# Editing a minibinder against a Chloroflexota Fe-S oxidoreductase

The target is an Fe-S oxidoreductase from Chloroflexota, possibly just one domain of it.

Target sequence: MTTHDYESEEIFKLDLEKYGVTHLEGENILTLNEQAMDTLLEALGNDDISLTVSLPCTPDVMFELLSTSECRRCGKCCQPNPLNPASPGIEVFKEELTEIARYLQVPYEMIEKKTMPGKFVPHPFGWTGLSSTRWLPLPCPFFDYEQNICGIHSVRPVVCRIHPIIFIGDNSSFSIKLNCDYGKDLIKTAYDRVKKNDPDCEIIL

Starting binder: GFKFAINIVLYVIFMLILKYEDPKDVLEDLKEFKDYLTKFYEKEKGRMSEEEREYMEDEIAFAKRFIRELKEYLGL

This is the structural model for those sequences.
């Protein structure tokens, strides 16, 4: 099997069906009723589930819940999801790879060889011209298997620093993967804040 | 083809949140990033495909919206 696009979505759906949570994939947790949230919290107890939920892209959510990254060093984001083995990895910027090379004291080319080409994008660091992305494969080549920690933790790319947050869909929401220990804590925190402020919150069509 | 598939404004917002303790600093840098995107788009839009122009317009609109919401959040 040389391509991931034929099987990856089916694999995720089979996992979600196993735990009875297919209806929660991609849902905005702020609209879930108490029963749906109890189901989600029960599913969070299963380490082999790969479920995402969403939160709105508003300042109150983003600053009050996600003001700092607090990685639990579980190592899960550095490994491929066994339910999506064809994933190309994580998308990182050339400038981030340059920082990794500087940190590891090796030529940039040695880092670049470990990656695959990505896209040209507006420059998120220099705010002029374009930057480019590259795919860093998983299992991550910088993972320290002896200590079970990221070997470049202090210079992690932004996508690794904000994991389990991922961007899927439009700019109205962002998603949280639940297979990360920090992600499980973040969802519980977000839910408790919503229920504290609006205890009757329900899914409304 | 497709140059722009990533949610670049959302990426920068998270990057700035990770960088700054004070949301006012996030606001000021985000204003500069929005100005950069606007100038880049105006300069380069004649060389963009329709899909690339739609992406840039959507991202700039989101940056403007988030800036307004952030000002309100900060009481400004």

All structures and outcomes here are computed predictions, not measurements.

## Design 1: M15R+P23K

Problem: Where does M15R+P23K land relative to the starting binder?

Solution: Above it in predicted binding, so both edits carry forward. In the binder's first helix, R15 keeps methionine's packing against target F125 and V158 and adds a hydrogen bond to the target's P124 backbone. K23, in the second helix, meets target F63 as proline did. Arginine's long stem and polar tip plausibly help, but neither edit is tested alone.

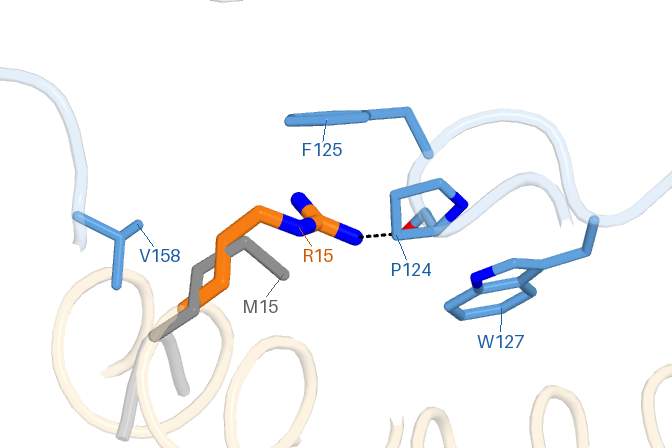
M15R beside target P124, F125, W127 and V158, with the old side chain gray, the new one orange and target residues blue. Only one of the repeated predictions is pictured each time, with dashes for its possible hydrogen bonds; some don't hold up in repeat predictions, and the text doesn't count them.

## Design 2: F66Y

Problem: Can I order F66Y without worrying about losing binding?

Solution: Yes, as far as predictions go: binding should hold steady. Either ring at this third-helix position rests against target T58, P59 and M62, and the added hydroxyl appears to contribute little. The binder keeps F66.

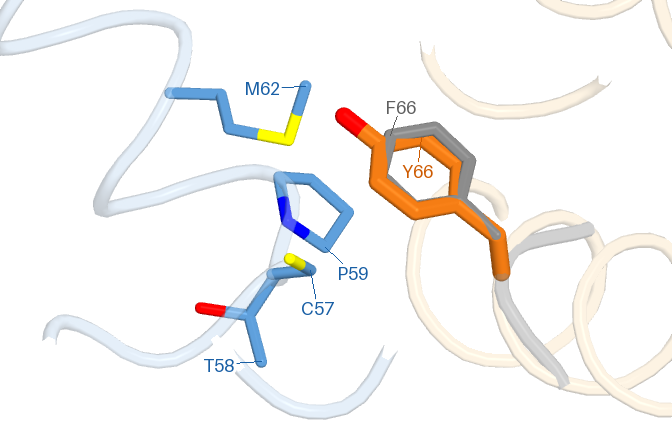
F66Y with target C57, T58, P59 and M62.

## Design 3: L70K

Problem: After L70K, how well does this binder bind?

Solution: Probably far less well, by prediction. Binder L70, in the third helix, lies against target P59 and F63; with lysine, the complex cannot be modelled reliably. Burying a charge against this nonpolar patch is likely costly. L70 stays.

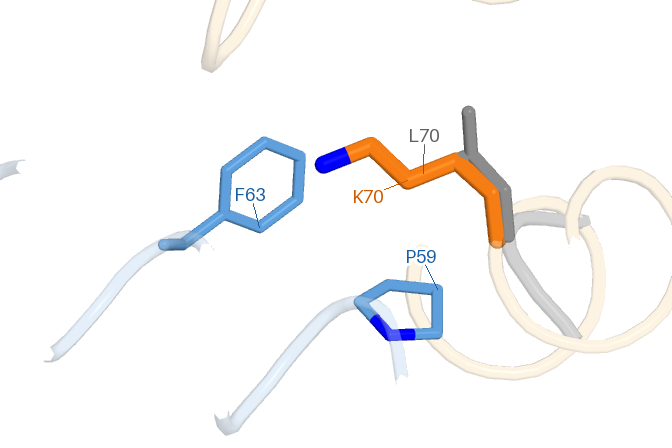
L70K laid onto the earlier design's pose, with target P59 and F63.

## Design 4: L10I+Y11K

Problem: What is the net effect of L10I+Y11K on the best design so far?

Solution: A predicted gain in binding, and both first-helix edits are kept. Binder I10 touches target M62 and F167, as leucine did. K11 retains tyrosine's contacts with target F93 and V158 and reaches V159, but gives up P124, F125 and a hydrogen bond to E96.

Meanwhile, the binder's N-terminal loop settles in: F2 meets target L130, F4 meets target F120, and A5 forms a backbone hydrogen bond with that same F120. This may outweigh the losses, though either edit could be responsible.

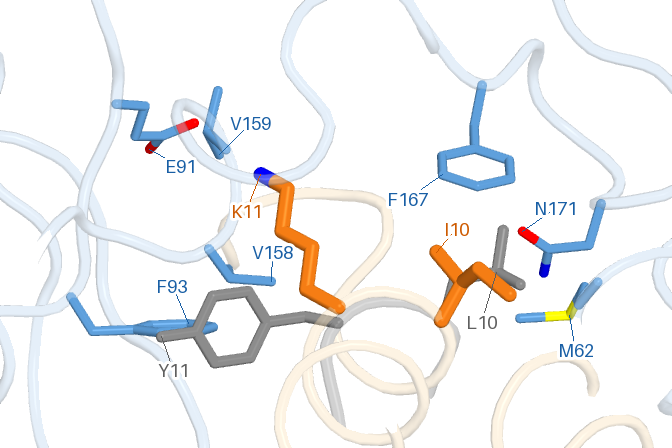
L10I+Y11K with target M62, E91, F93, V158, V159, F167 and N171.

## Design 5: F62L

Problem: Is F62L predicted to make binding stronger or weaker?

Solution: Weaker, so F62 stays. Its ring, on the binder's third helix, covers target C57 and N171, whereas leucine only grazes N171. Binder E59 also loses its hydrogen bond to target N171. The smaller side chain seems to lack the reach.

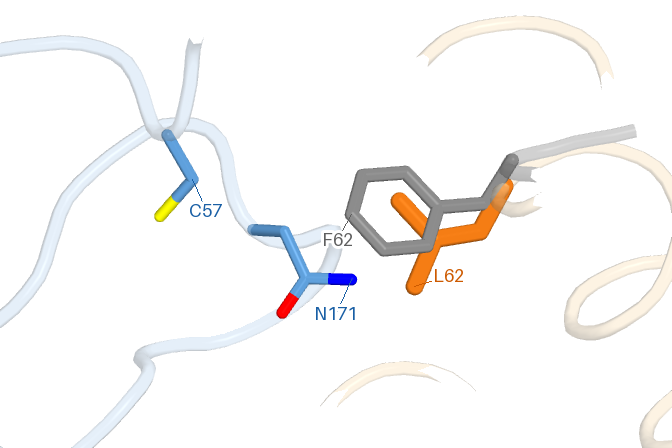
F62L with target C57 and N171.

## Design 6: K11Y+A61K

Problem: Where does K11Y+A61K land relative to the best design so far?

Solution: Below it in predicted binding; neither edit is kept. Binder Y11 regains target P124, F125 and the E96 hydrogen bond, but the loop contacts gained in design 4 disappear. Binder position 61, in the third helix, has no consistent target contact with either residue, making tyrosine the likelier cause.

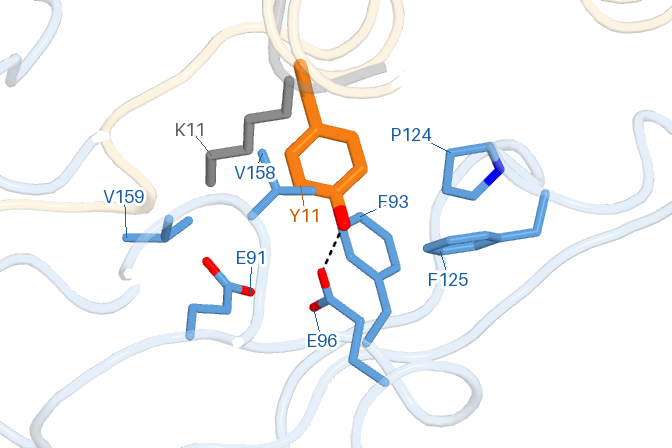
K11Y with target E91, F93, E96, P124, F125, V158 and V159.

## Design 7: K3N+K11Y

Problem: Can I order K3N+K11Y without worrying about losing binding?

Solution: No, binding is expected to drop, and both edits are set aside. In the binder's loop, K3's backbone hydrogen bond to target F120 gives way to N3 touching target K119. Y11 recovers its former contacts, while binder F4 and A5 again release target F120.

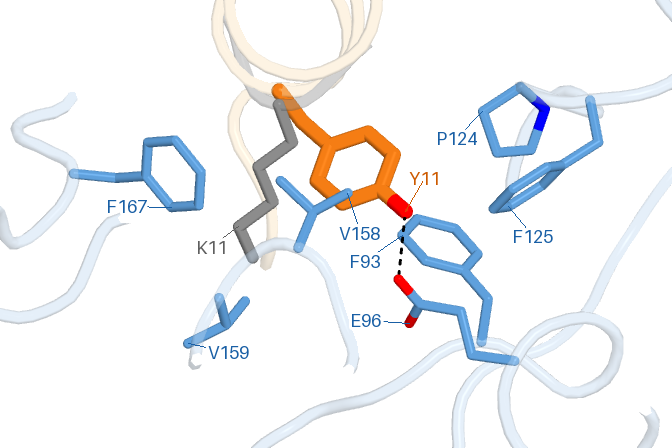
K11Y with target F93, E96, P124, F125, V158, V159 and F167.

## Design 8: A5P+K11Y

Problem: After A5P+K11Y, how well does this binder bind?

Solution: Less well, the prediction suggests, so neither edit is kept. Proline, which lacks a backbone NH, replaces binder A5's hydrogen bond to target F120 with packing against target K119. Y11 behaves as before. Its recurring losses suggest that tyrosine's bulk hinders the loop's fit, though another edit always accompanies it.

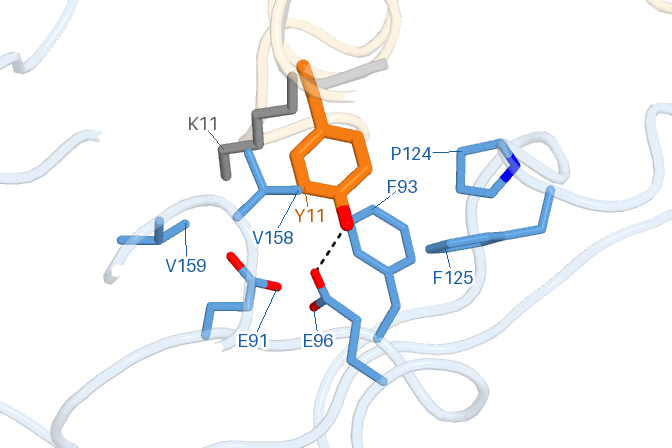
K11Y with target E91, F93, E96, P124, F125, V158 and V159.

## Design 9: F14I

Problem: What is the net effect of F14I on binding?

Solution: Essentially none is predicted, and F14 stays. This first-helix binder residue sits among target M62, L66, I162, I165 and F167. Isoleucine trades I165 for V158, while the binder's F4 and A5 slip off target F120. The pocket apparently needs hydrophobic bulk more than a ring.

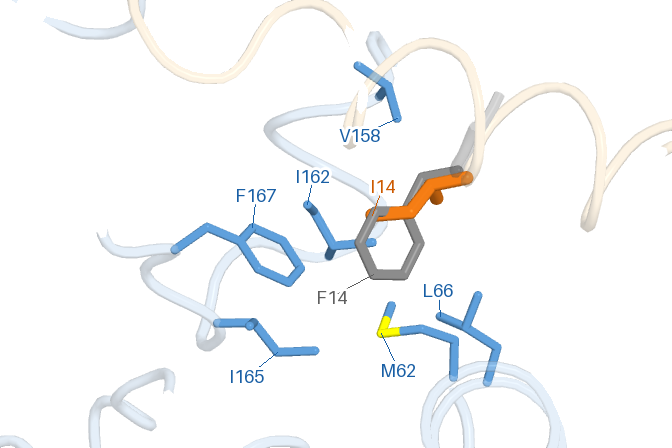
F14I with target M62, L66, V158, I162, I165 and F167.

## Design 10: I10Q+I17M

Problem: Is I10Q+I17M predicted to make binding stronger or weaker?

Solution: Neither; it is about equal and is not adopted. Binder Q10 leaves target M62, keeps F167 and hydrogen-bonds to N171. Binder M17, farther along the first helix, touches target M62, F63 and L66 as isoleucine did. Binder R15 gains a salt bridge with target E96. The new polar contacts may simply offset lost packing.

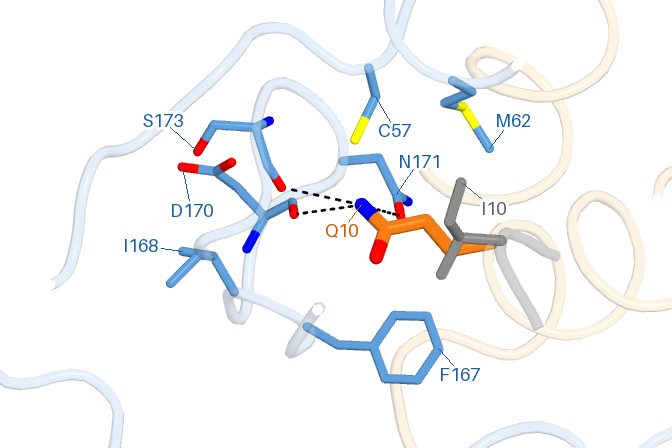
I10Q with target C57, M62, F167, I168, D170, N171 and S173.

## Design 11: F33M+F40I

Problem: Where does F33M+F40I land relative to the best design so far?

Solution: Below it in predicted binding, so both second-helix phenylalanines stay. Binder M33 still meets target W127, but I40 only brushes target G129 and L130, where F40 lay against P122 and L130. Binder D29 loses target W127, and F4 and A5 lose target F120. The shorter residue at 40 is a plausible, unconfirmed cause.

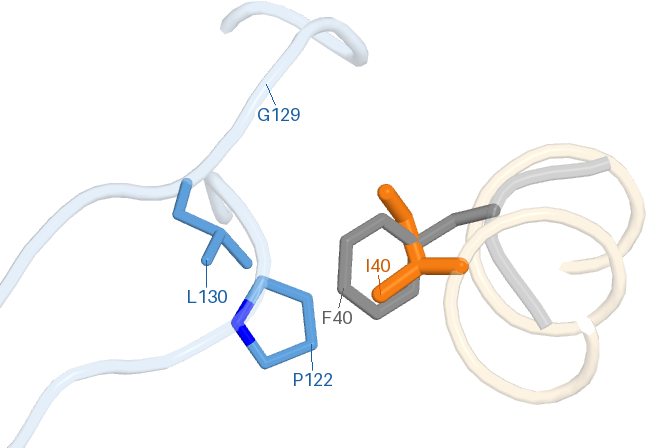
F40I with target P122, G129 and L130.

## Design 12: F4Y+Y73L

Problem: Can I order F4Y+Y73L without worrying about losing binding?

Solution: No, predicted binding falls, and neither edit is kept. Binder F4 rests on target F120 and P122, but Y4 finds no lasting contact, perhaps because its hydroxyl prefers water. In the binder's third helix, L73 keeps tyrosine's contacts with target P59, D60 and F63, while E59 loses its bond to target N171. Either edit could contribute.

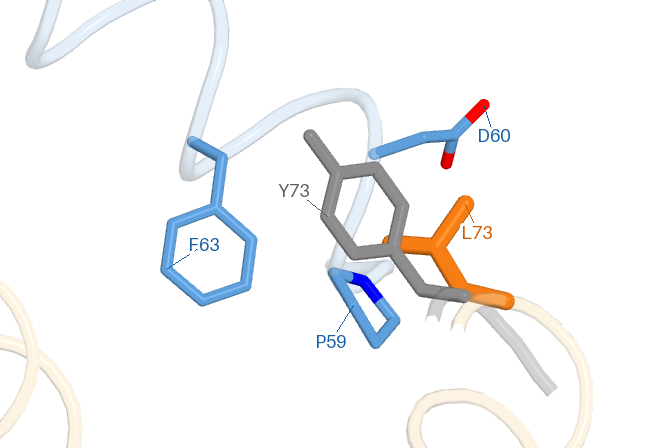
Y73L with target P59, D60 and F63.

## Design 13: F33I+Y73E

Problem: After F33I+Y73E, how well does this binder bind?

Solution: Far less well in the model, so both edits are dropped. Binder I33 keeps target W127 and adds F125. E73 loses target P59 and F63 and, despite hydrogen-bonding to the target's D60 backbone, sits near that residue's negative charge. The binder shifts, and its loop loses contacts. Repulsion and lost packing are likely causes, though F33I may share responsibility.

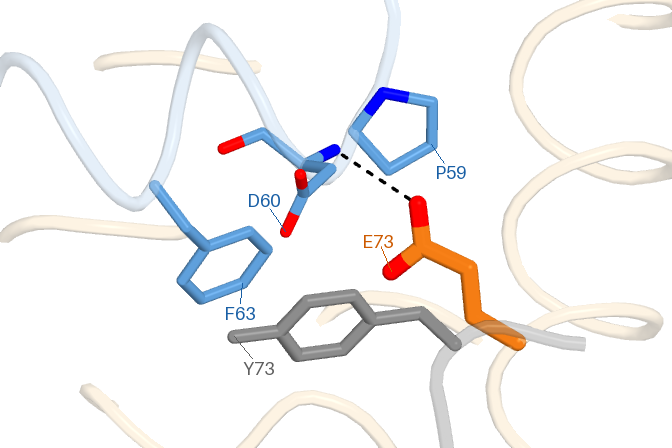
Y73E with target P59, D60 and F63.

## Design 14: I17A

Problem: What is the net effect of I17A on binding?

Solution: A predicted gain, and the edit is kept. Alanine only skims target M62, F63 and L66, which isoleucine pressed against. Elsewhere, binder I10 reaches target N171, and binder R65 hydrogen-bonds to the target's C57 backbone. The lost packing does not explain a gain; less bulk may let the helices seat better.

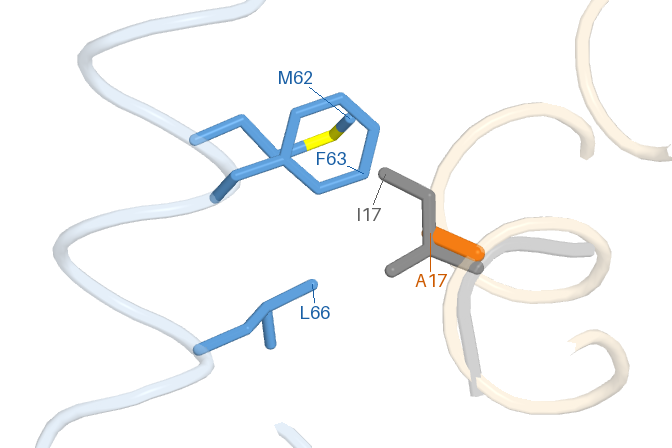
I17A with target M62, F63 and L66.

## Design 15: I10K+R15Y

Problem: Is I10K+R15Y predicted to make binding stronger or weaker?

Solution: Weaker, so neither edit is kept. Binder K10 hydrogen-bonds to target N171 but leaves F167. Y15 moves to target E96 and V158, abandoning F125 and the P124 backbone bond. Binder K11 gains a salt bridge with target E91, but binder V12, D29 and Y36 lose contacts along target H123–W127. Loosening there may explain the drop, without singling out either edit.

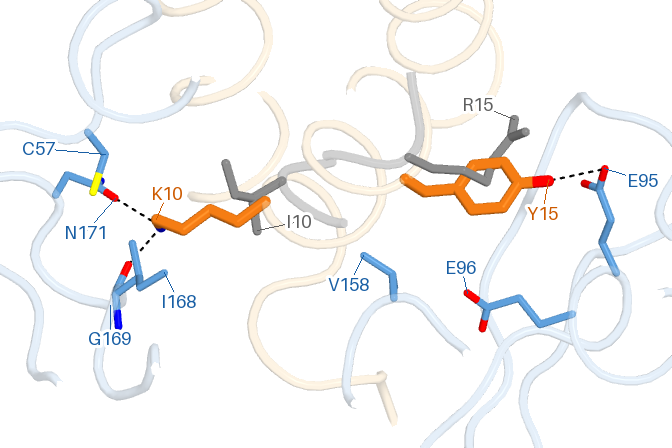
I10K+R15Y with target C57, E95, E96, V158, I168, G169 and N171.

## The best design overall

Design 14 carries L10I+Y11K+M15R+I17A+P23K. Its interface is confidently modelled, and its predicted binding is far better than the starting binder's.

Final binder: GFKFAINIVIKVIFRLALKYEDKKDVLEDLKEFKDYLTKFYEKEKGRMSEEEREYMEDEIAFAKRFIRELKEYLGL

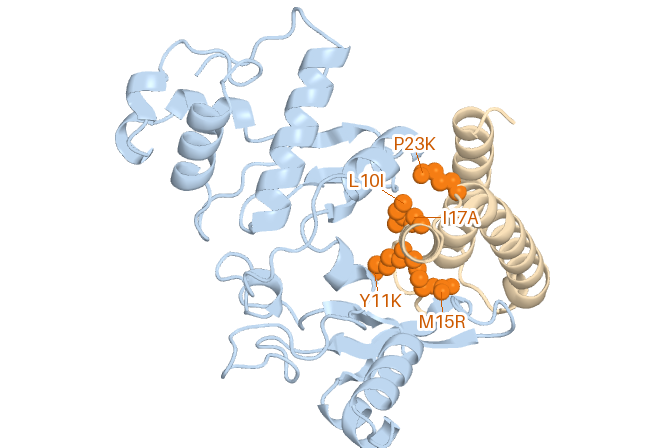
The final complex, with the target pale blue, the binder pale orange and side chains that differ from the start as orange spheres.

## What this target wants

The predictions favor a largely hydrophobic binder face: F14 or isoleucine in the target's M62/L66/I162 pocket, I10 against target F167, F62 over target C57 and N171, and F66 or tyrosine with L70 and Y73 around target P59.

Along the target's F120–L130 stretch, they favor keeping the binder's aromatic F2, F4, F33, Y36 and F40, and the backbone hydrogen bonds involving A5 and R15. Long, flexible, positive side chains appear to suit binder positions 11 and 15, and small alanine suits 17.

They argue against lysine at binder position 70 and leucine at 62. Evidence from paired edits also discourages an acid at 73, isoleucine at 40, and tyrosine at 4, 11 or 15.